How does a binder grip a surface where charged side chains sit beside greasy ones? This site, on a bacterial DIM6/NTAB family protein typically associated with flavoprotein oxygenases, mixes arginines and acids with valines and aromatic rings.

The target sequence: MIEHIYMSQHPLIAAQLRQAMRGVASTVTLITSIAPDGHGHVMIASSFASVSLEPPTVLVCIGQQTRIHGPLLASRRFCINVLRAEQEVLAVHCRSATGTDRFDHEAWRFDEVNGLPYLQGAQASLFCELIEHHAVGTHSVMLASVERVLTSAYADPLVYLDGRFRAIDPTR

The starting binder, a nanobody: QVQLVESGGGLVRTGGSLRLSCAASGSTSSIYGTKWYRQAPGLQREWIATIATKDAGLYASSVEGRFTGSRENEETVYLYLNNLEPEDTAVYYCEVYTDYTDEDYWGQGTQVTVSS

The two are predicted to dock like this:
């Protein structure tokens, strides 16, 4: 009985958490990586956080069932591309791999040494090397050192709130 | 989960116009993005448009300037097909994104037939 009750409550709590998270504004990122065979990967993520400046450390949470999860672990290198408000359509475009070259937009660049994709003109591009990862439920927390940073001159990030992409109003 | 319904297809003459719609139901989240694809008989499915929450979009070169996507409301996205040509004859599919989930949702599609 107790195990049955716990399982019943988990779906209810998960639904409540999903609803609560709609009210939590998040910075939208594109996580990019490159497989050892040279194939590039990209996904949308909003579970990004700065951990420490000394040493420079960040984290991002990546679903274990995503196409990028395995290649990222194997290569141990990825880029966190913090999007600008004007890049909303790119975020949507990169969502599906079906029938489309995800990197066919002129804004994509590729690292000369390792081929890692990164987005020109992003709010920021954080070039990361995986330190460790920790599996939790459906996701892995990826803890990484930041090896290189590219930053735009002023802040105009893309935000996700209440199921929508939004820009921050600069007059407020 | 999400139930997806494409509609608005039909038979039109060359030069005609149609409005396709993509509506999602059974979700607690709003649509934040949509991709449109089409598949002509005997061909592979082709990406044709990506529509975000604003009226901005990306379009395949084959339809750029003729097709325009827009978001009507929280649950419905449109694709306006103008100056249709016989080569546009296909089943049109939409994909919608409502959450962080990695799963794709699409329906049975809507047939567009352009006669000469």
């Amino acid at each position: 009985m107790i195990e049955h009750i716990y399982m019943s409550q988990h779906p209810l709590i998960a639904a409540q958490l999903r609803q609560a998270m709609r009210g939590v504004a998040s910075t939208v990122t594109l996580i990019t990586s490159i497989a050892p065979d040279g194939h590039g990967h990209v996904m949308i993520a909003s579970s990004f956080a700065s951990v420490s400046l000394e040493p420079p450390t960040v984290l991002v949470c990546i679903g274990q069932q995503t196409r990028i999860h395995g290649p990222l672990l194997a290569s141990r290198r990825f880029c966190i591309n913090v999007l600008r408000a004007e890049q909303e359509v790119l975020a949507v475009h990169c969502r599906s791999a079906t029938g489309t070259d995800r990197f066919d937009h002129e804004a994509w660049r590729f690292d000369e040494v390792n081929g890692l994709p990164y987005l020109q003109g992003a709010q920021a591009s954080l070039f990361c090397e995986l330190i460790e990862h920790h599996a939790v439920g459906t996701h892995s927390v990826m803890l990484a050192s930041v090896e290189r940073v590219l930053t735009s001159a002023y802040a105009d990030p893309l935000v996700y709130l209440d199921g929508r992409f939004r820009a921050i109003d600069p007059t407020r | 989960q999400v139930q997806l319904v494409e509609s608005g297809g039909g038979l039109v003459r060359t030069g005609g116009s149609l409005r396709l719609s993509c509506a999602a139901s059974g979700s607690t989240s709003s649509i934040y993005g949509t991709k449109w694809y089409r598949q002509a008989p005997g061909l592979q499915r082709e990406w044709i448009a990506t529509i975000a929450t604003k009226d901005a979009g990306l379009y395949a070169s084959s339809v750029e300037g003729r097709f325009t996507g827009s978001r009507e409301n929280e649950e419905t996205v449109y694709l306006y097909l103008n100056n249709l040509e016989p080569e546009d004859t296909a089943v049109y599919y939409c994909e919608v994104y409502t959450d962080y989930t990695d799963e794709d949702y699409w329906g049975q599609g809507t047939q567009v037939t352009v006669s000469s």

All structures here are computed, and the effect of each swap is inferred from a model's rating of the interface rather than measured. Each step alters the best design so far, called the template. Residues are numbered sequentially along each chain, not by an antibody scheme.

## Step 1: Glycine in CDR1

What does G33->R do, given that the binder's G33 only grazes target V92?

The variant is far less likely to bind, by the model, and has no reliable pose. Glycine has no side chain, so there may be no room here for a long one.

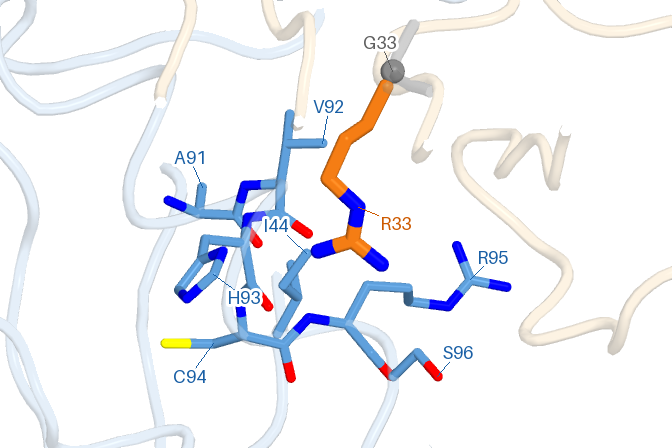
G33->R overlaid on the template's pose, with the old residue gray, the new one orange and target residues, including V92, H93 and R95, blue. Here and below, any dashes link polar atoms that lie close in one sampled model; the text follows the consensus of the predictions, so the two can differ.

## Step 2: Phenylalanine and lysine

The binder's I31 brushes target G163, while its Y97, in CDR3, rests against target V92 and R95. How does I31->F/Y97->K fare?

It scores below the template. F31 finds no lasting partner, and K97 lies against target S96 instead. Losing the ring beside R95 may be the cost, though the swaps are not separated here.

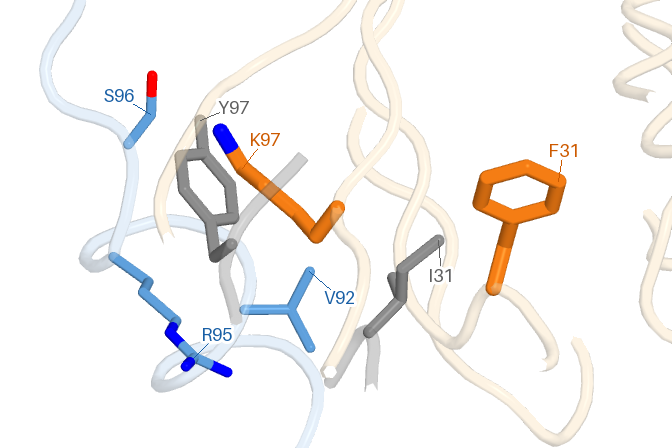
I31->F/Y97->K with target V92, R95 and S96.

## Step 3: Two CDR1 positions

What about I31->L/G33->E, at the binder positions that lightly touch target G163 and V92?

The modelled interface deteriorates sharply, leaving no dependable pose. Position 33 has now fared badly with either charge, which suggests crowding, although L31 may contribute.

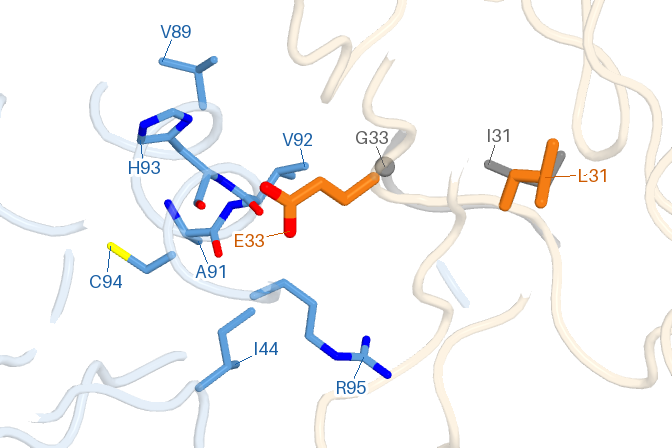
I31->L/G33->E overlaid on the template's pose, near target V92, H93 and R95.

## Step 4: Two aspartates

In CDR2, T50 sits against target V92 and H93 and hydrogen-bonds to the latter, while Y100 in CDR3 has no regular partner. What follows from T50->D/Y100->D?

The pair is predicted to be strongly deleterious, and the model cannot place the binder with confidence. Burying a charge at the closely packed position 50 is a plausible cause.

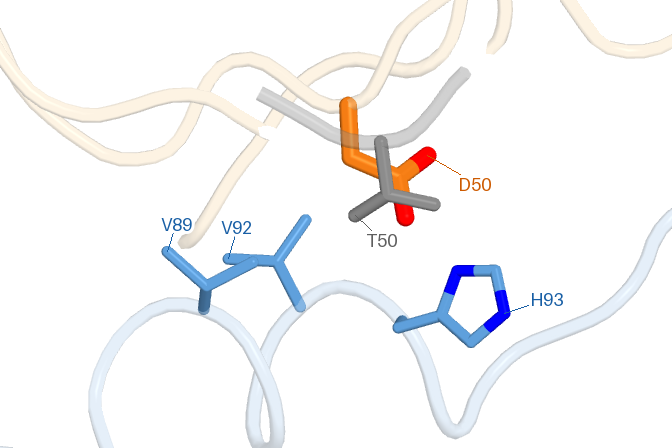
T50->D with target V89, V92 and H93.

## Step 5: Threonine and asparagine

How does L58->T/D99->N compare, when L58 in CDR2 lies against target V89, H93 and H105, and D99 in CDR3 skims target R18 and Y160?

It underperforms badly in silico, with no trustworthy pose. Threonine may be too short and polar to cover leucine's patch, but N99 cannot be cleared of blame.

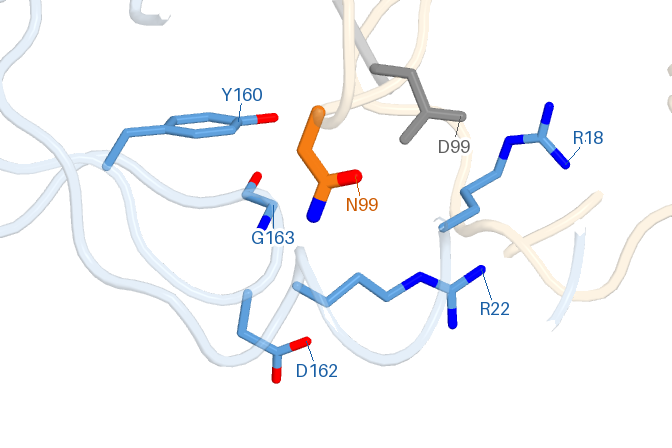
D99->N with target R18, R22, Y160 and G163.

## Step 6: Glutamate and serine

The binder's Y32, in CDR1, hydrogen-bonds to target R95 and leans on F165, while its D99 just reaches target R18 and Y160. What comes of Y32->E/D99->S?

The modelled interface improves, and this becomes the template. E32 forms a salt bridge with R95 and lies against Y160 and F165, and both new residues hydrogen-bond to Y160. Binder D104 gains a hydrogen bond to the backbone of target A97, while some contacts with target E88 and V92 go. Pairing R95 with an acid probably helps, though the serine may share the credit.

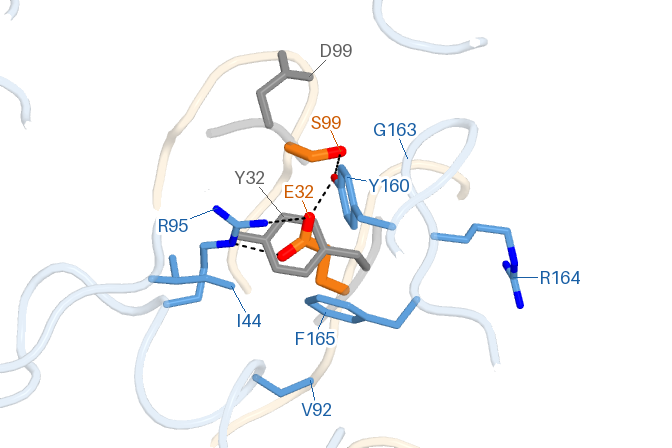
Y32->E/D99->S with target R95, Y160 and F165.

## Step 7: Leucine and glutamine

What happens with E32->L/T50->Q, where the binder's E32 engages target R95, Y160 and F165, and its T50 meets V92 and H93?

The variant scores far below the template, and its placement is uncertain. Leucine cannot form a salt bridge, and glutamine may be too long for threonine's niche. Either could account for the drop.

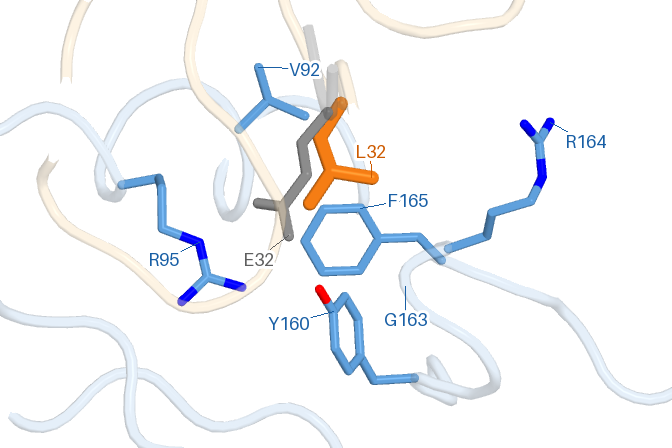
E32->L overlaid on the template's pose, near target R95, Y160 and F165.

## Step 8: Charge at position 104

The binder's D104, in CDR3, hydrogen-bonds to the backbone of target A97. What is the effect of D104->R?

It is predicted to be about neutral, so the template keeps its aspartate. R104 rests on target S96 and bonds to its backbone, while binder S99 gains a bond to the backbone of target G163. One set of contacts seems to stand in for another.

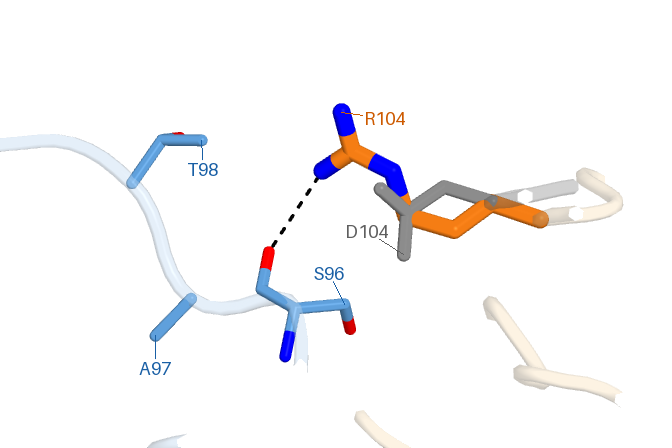
Binder D104->R with target S96, A97 and T98.

## Step 9: Two CDR3 tyrosines

In this template, binder Y97 lies against target R95, and binder Y100 against target R22. How does Y97->E/Y100->E do?

By the model, it is much less likely to bind, and no clear pose emerges. Acids might seem natural partners for arginines, but a glutamate may not replace the broad packing surface of a ring.

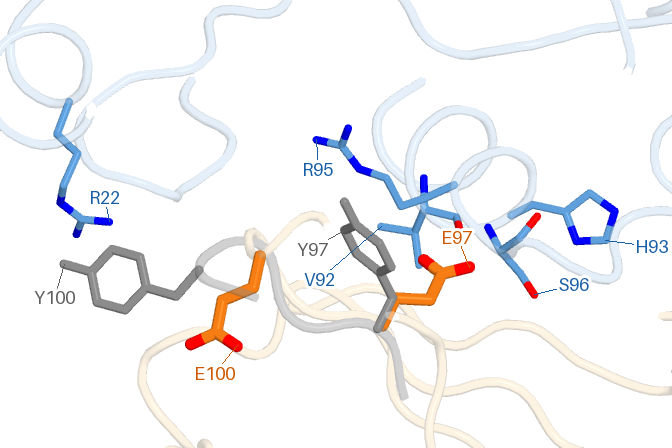
Y97->E/Y100->E overlaid on the template's pose, near target R22, R95 and S96.

## Step 10: Arginine and proline

In CDR2, T53 and G57 make only glancing contact with target E88 and V89, respectively. Where does T53->R/G57->P lead?

It underperforms the template by a wide margin in silico, without a credible pose. Proline restricts the backbone where glycine frees it, so the loop may be distorted, though the arginine's part is unknown.

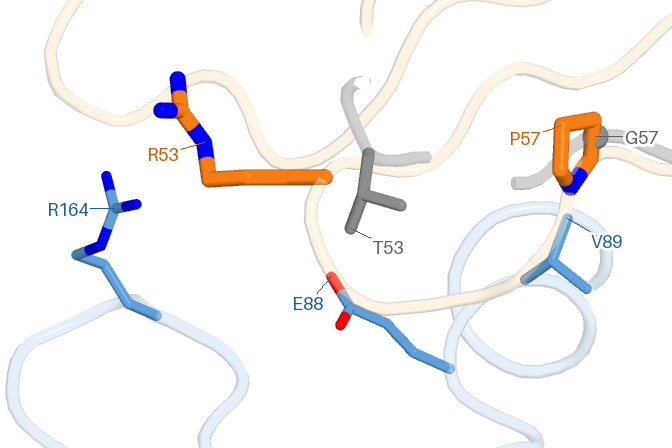
T53->R/G57->P overlaid on the template's pose, near target E88, V89 and R164.

## Step 11: Two small CDR2 residues

And A52->N/G57->F, with the binder's A52 nestled against target V89 and V92, and its G57 at the edge of V89?

The prediction is strongly deleterious, and the binder's position is unresolved. Both swaps add bulk, which may keep CDR2 from approaching the valines.

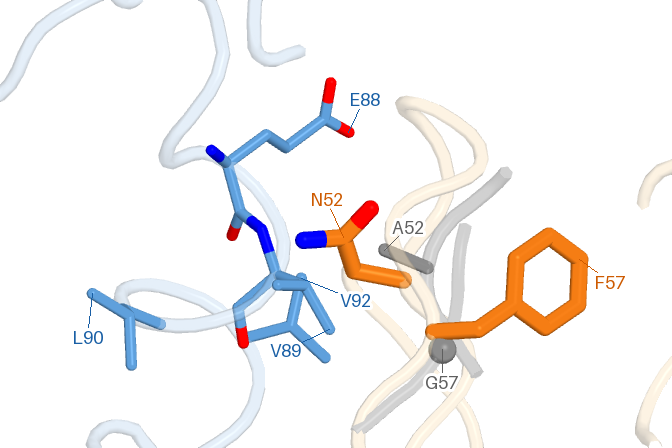
A52->N/G57->F overlaid on the template's pose, near target E88, V89 and V92.

## Step 12: Position 100 alone

What does Y100->D do by itself, replacing the binder ring that rests on target R22?

It outperforms the template in silico and is carried forward. D100 makes no persistent target contact, so the contacts do not explain the gain, though general attraction to the nearby arginine is possible. The result points to T50->D as the trouble in step 4, albeit on a different template.

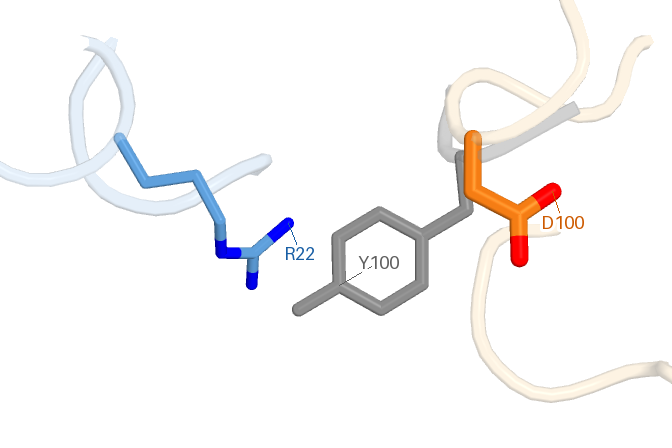
Y100->D with target R22.

## Step 13: Charge at position 54

K54 in CDR2 has no consistent contact with the target. How does the model respond to K54->D?

The variant scores far below the template. D54 also lacks a partner, but the pose shifts: binder W47 leaves target R102 and D104, and binder A52 leaves target V92. Repulsion from target E88 is conceivable, though no direct contact shows it.

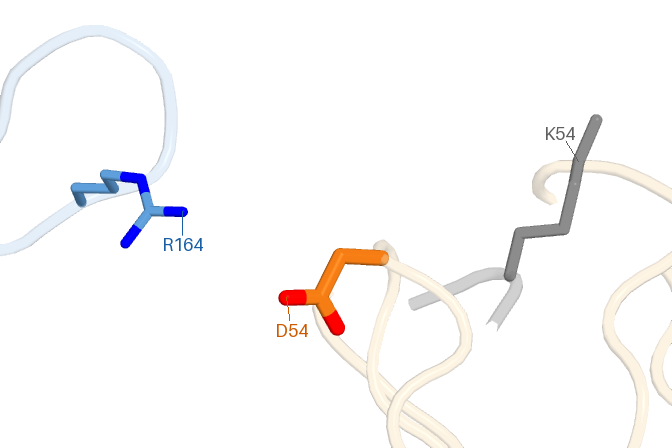
K54->D near target R164, with the old binder overlaid on the new pose.

## Step 14: Position 97 alone

The binder's Y97 now spans target R95, S96 and A97. What does Y97->K do on its own?

The modelled interface deteriorates greatly. K97 still meets R95 and S96, but the binder moves. Its T53 and K54 engage target E88, while its K35, W47 and A52 lose contacts with target R95, R102 and V92, respectively. Since designs with lysine or glutamate here all fall behind, the ring itself probably matters.

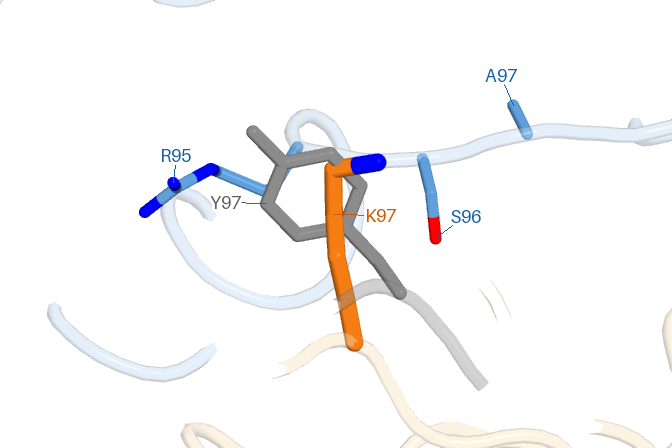
Y97->K with target R95, S96 and A97.

## Step 15: Arginine and glutamate

What results from T53->R/D102->E, when T53 in CDR2 grazes target E88 and D102 in CDR3 brushes target A97?

The pair is predicted to be beneficial and becomes the template. E102 forms a salt bridge with target R18, and binder S99 settles against target G163, though binder A52 loses target V92. R53 sits near target R164, a like charge. The longer acid's reach may explain the gain, but neither swap is tested alone. That R53 is tolerated here casts suspicion on the proline in step 10.

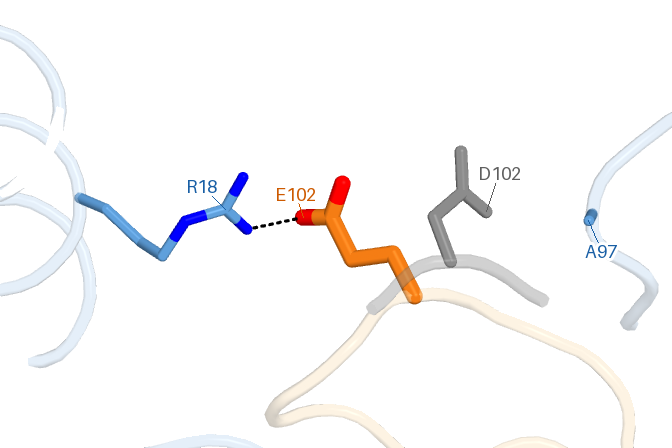
D102->E with target R18 and A97.

## What does this target want from a binder?

The best design comes from step 15 and carries Y32->E/T53->R/D99->S/Y100->D/D102->E. It scores far above the start, with a confidently predicted interface.

Its sequence: QVQLVESGGGLVRTGGSLRLSCAASGSTSSIEGTKWYRQAPGLQREWIATIARKDAGLYASSVEGRFTGSRENEETVYLYLNNLEPEDTAVYYCEVYTSDTEEDYWGQGTQVTVSS

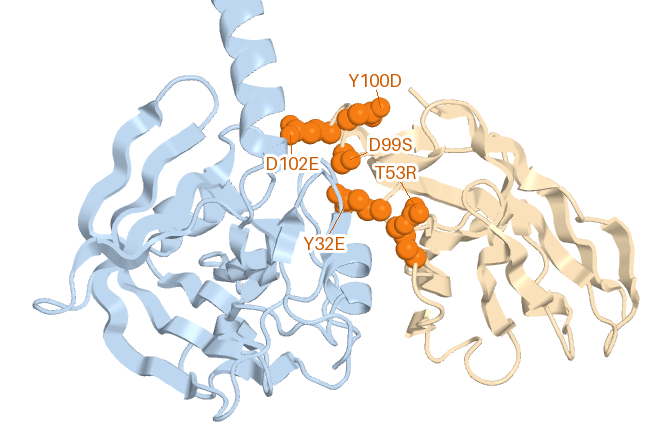
The final complex, with the target pale blue, the binder pale orange and the side chains that differ from the start as orange spheres.

The predictions favor acids placed to reach the target's arginines: binder E32 to R95, E102 to R18, and the framework's E74 to R164. They also prefer aspartate to tyrosine at binder position 100, and accept a small polar serine at 99, beside target G163.

Alongside those charges, they favor close packing. The binder's aromatic Y97 covers target R95 through A97, while its small T50 and A52 and hydrophobic L58 fit the patch formed by target V89, V92, H93 and H105. Binder W47 also packs against H93, and binder K35 and Y37 add hydrogen bonds, though none of these three is varied.

The predictions argue against long side chains at binder position 33, a charge in place of Y97, and aspartate at 54. Less certainly, since the evidence comes from paired swaps, they discourage leucine at 32, replacing T50, enlarging A52 or G57, and shortening L58. In the model, a nearby arginine is not reason enough for an acid: charge is favored where it leaves this core packing intact.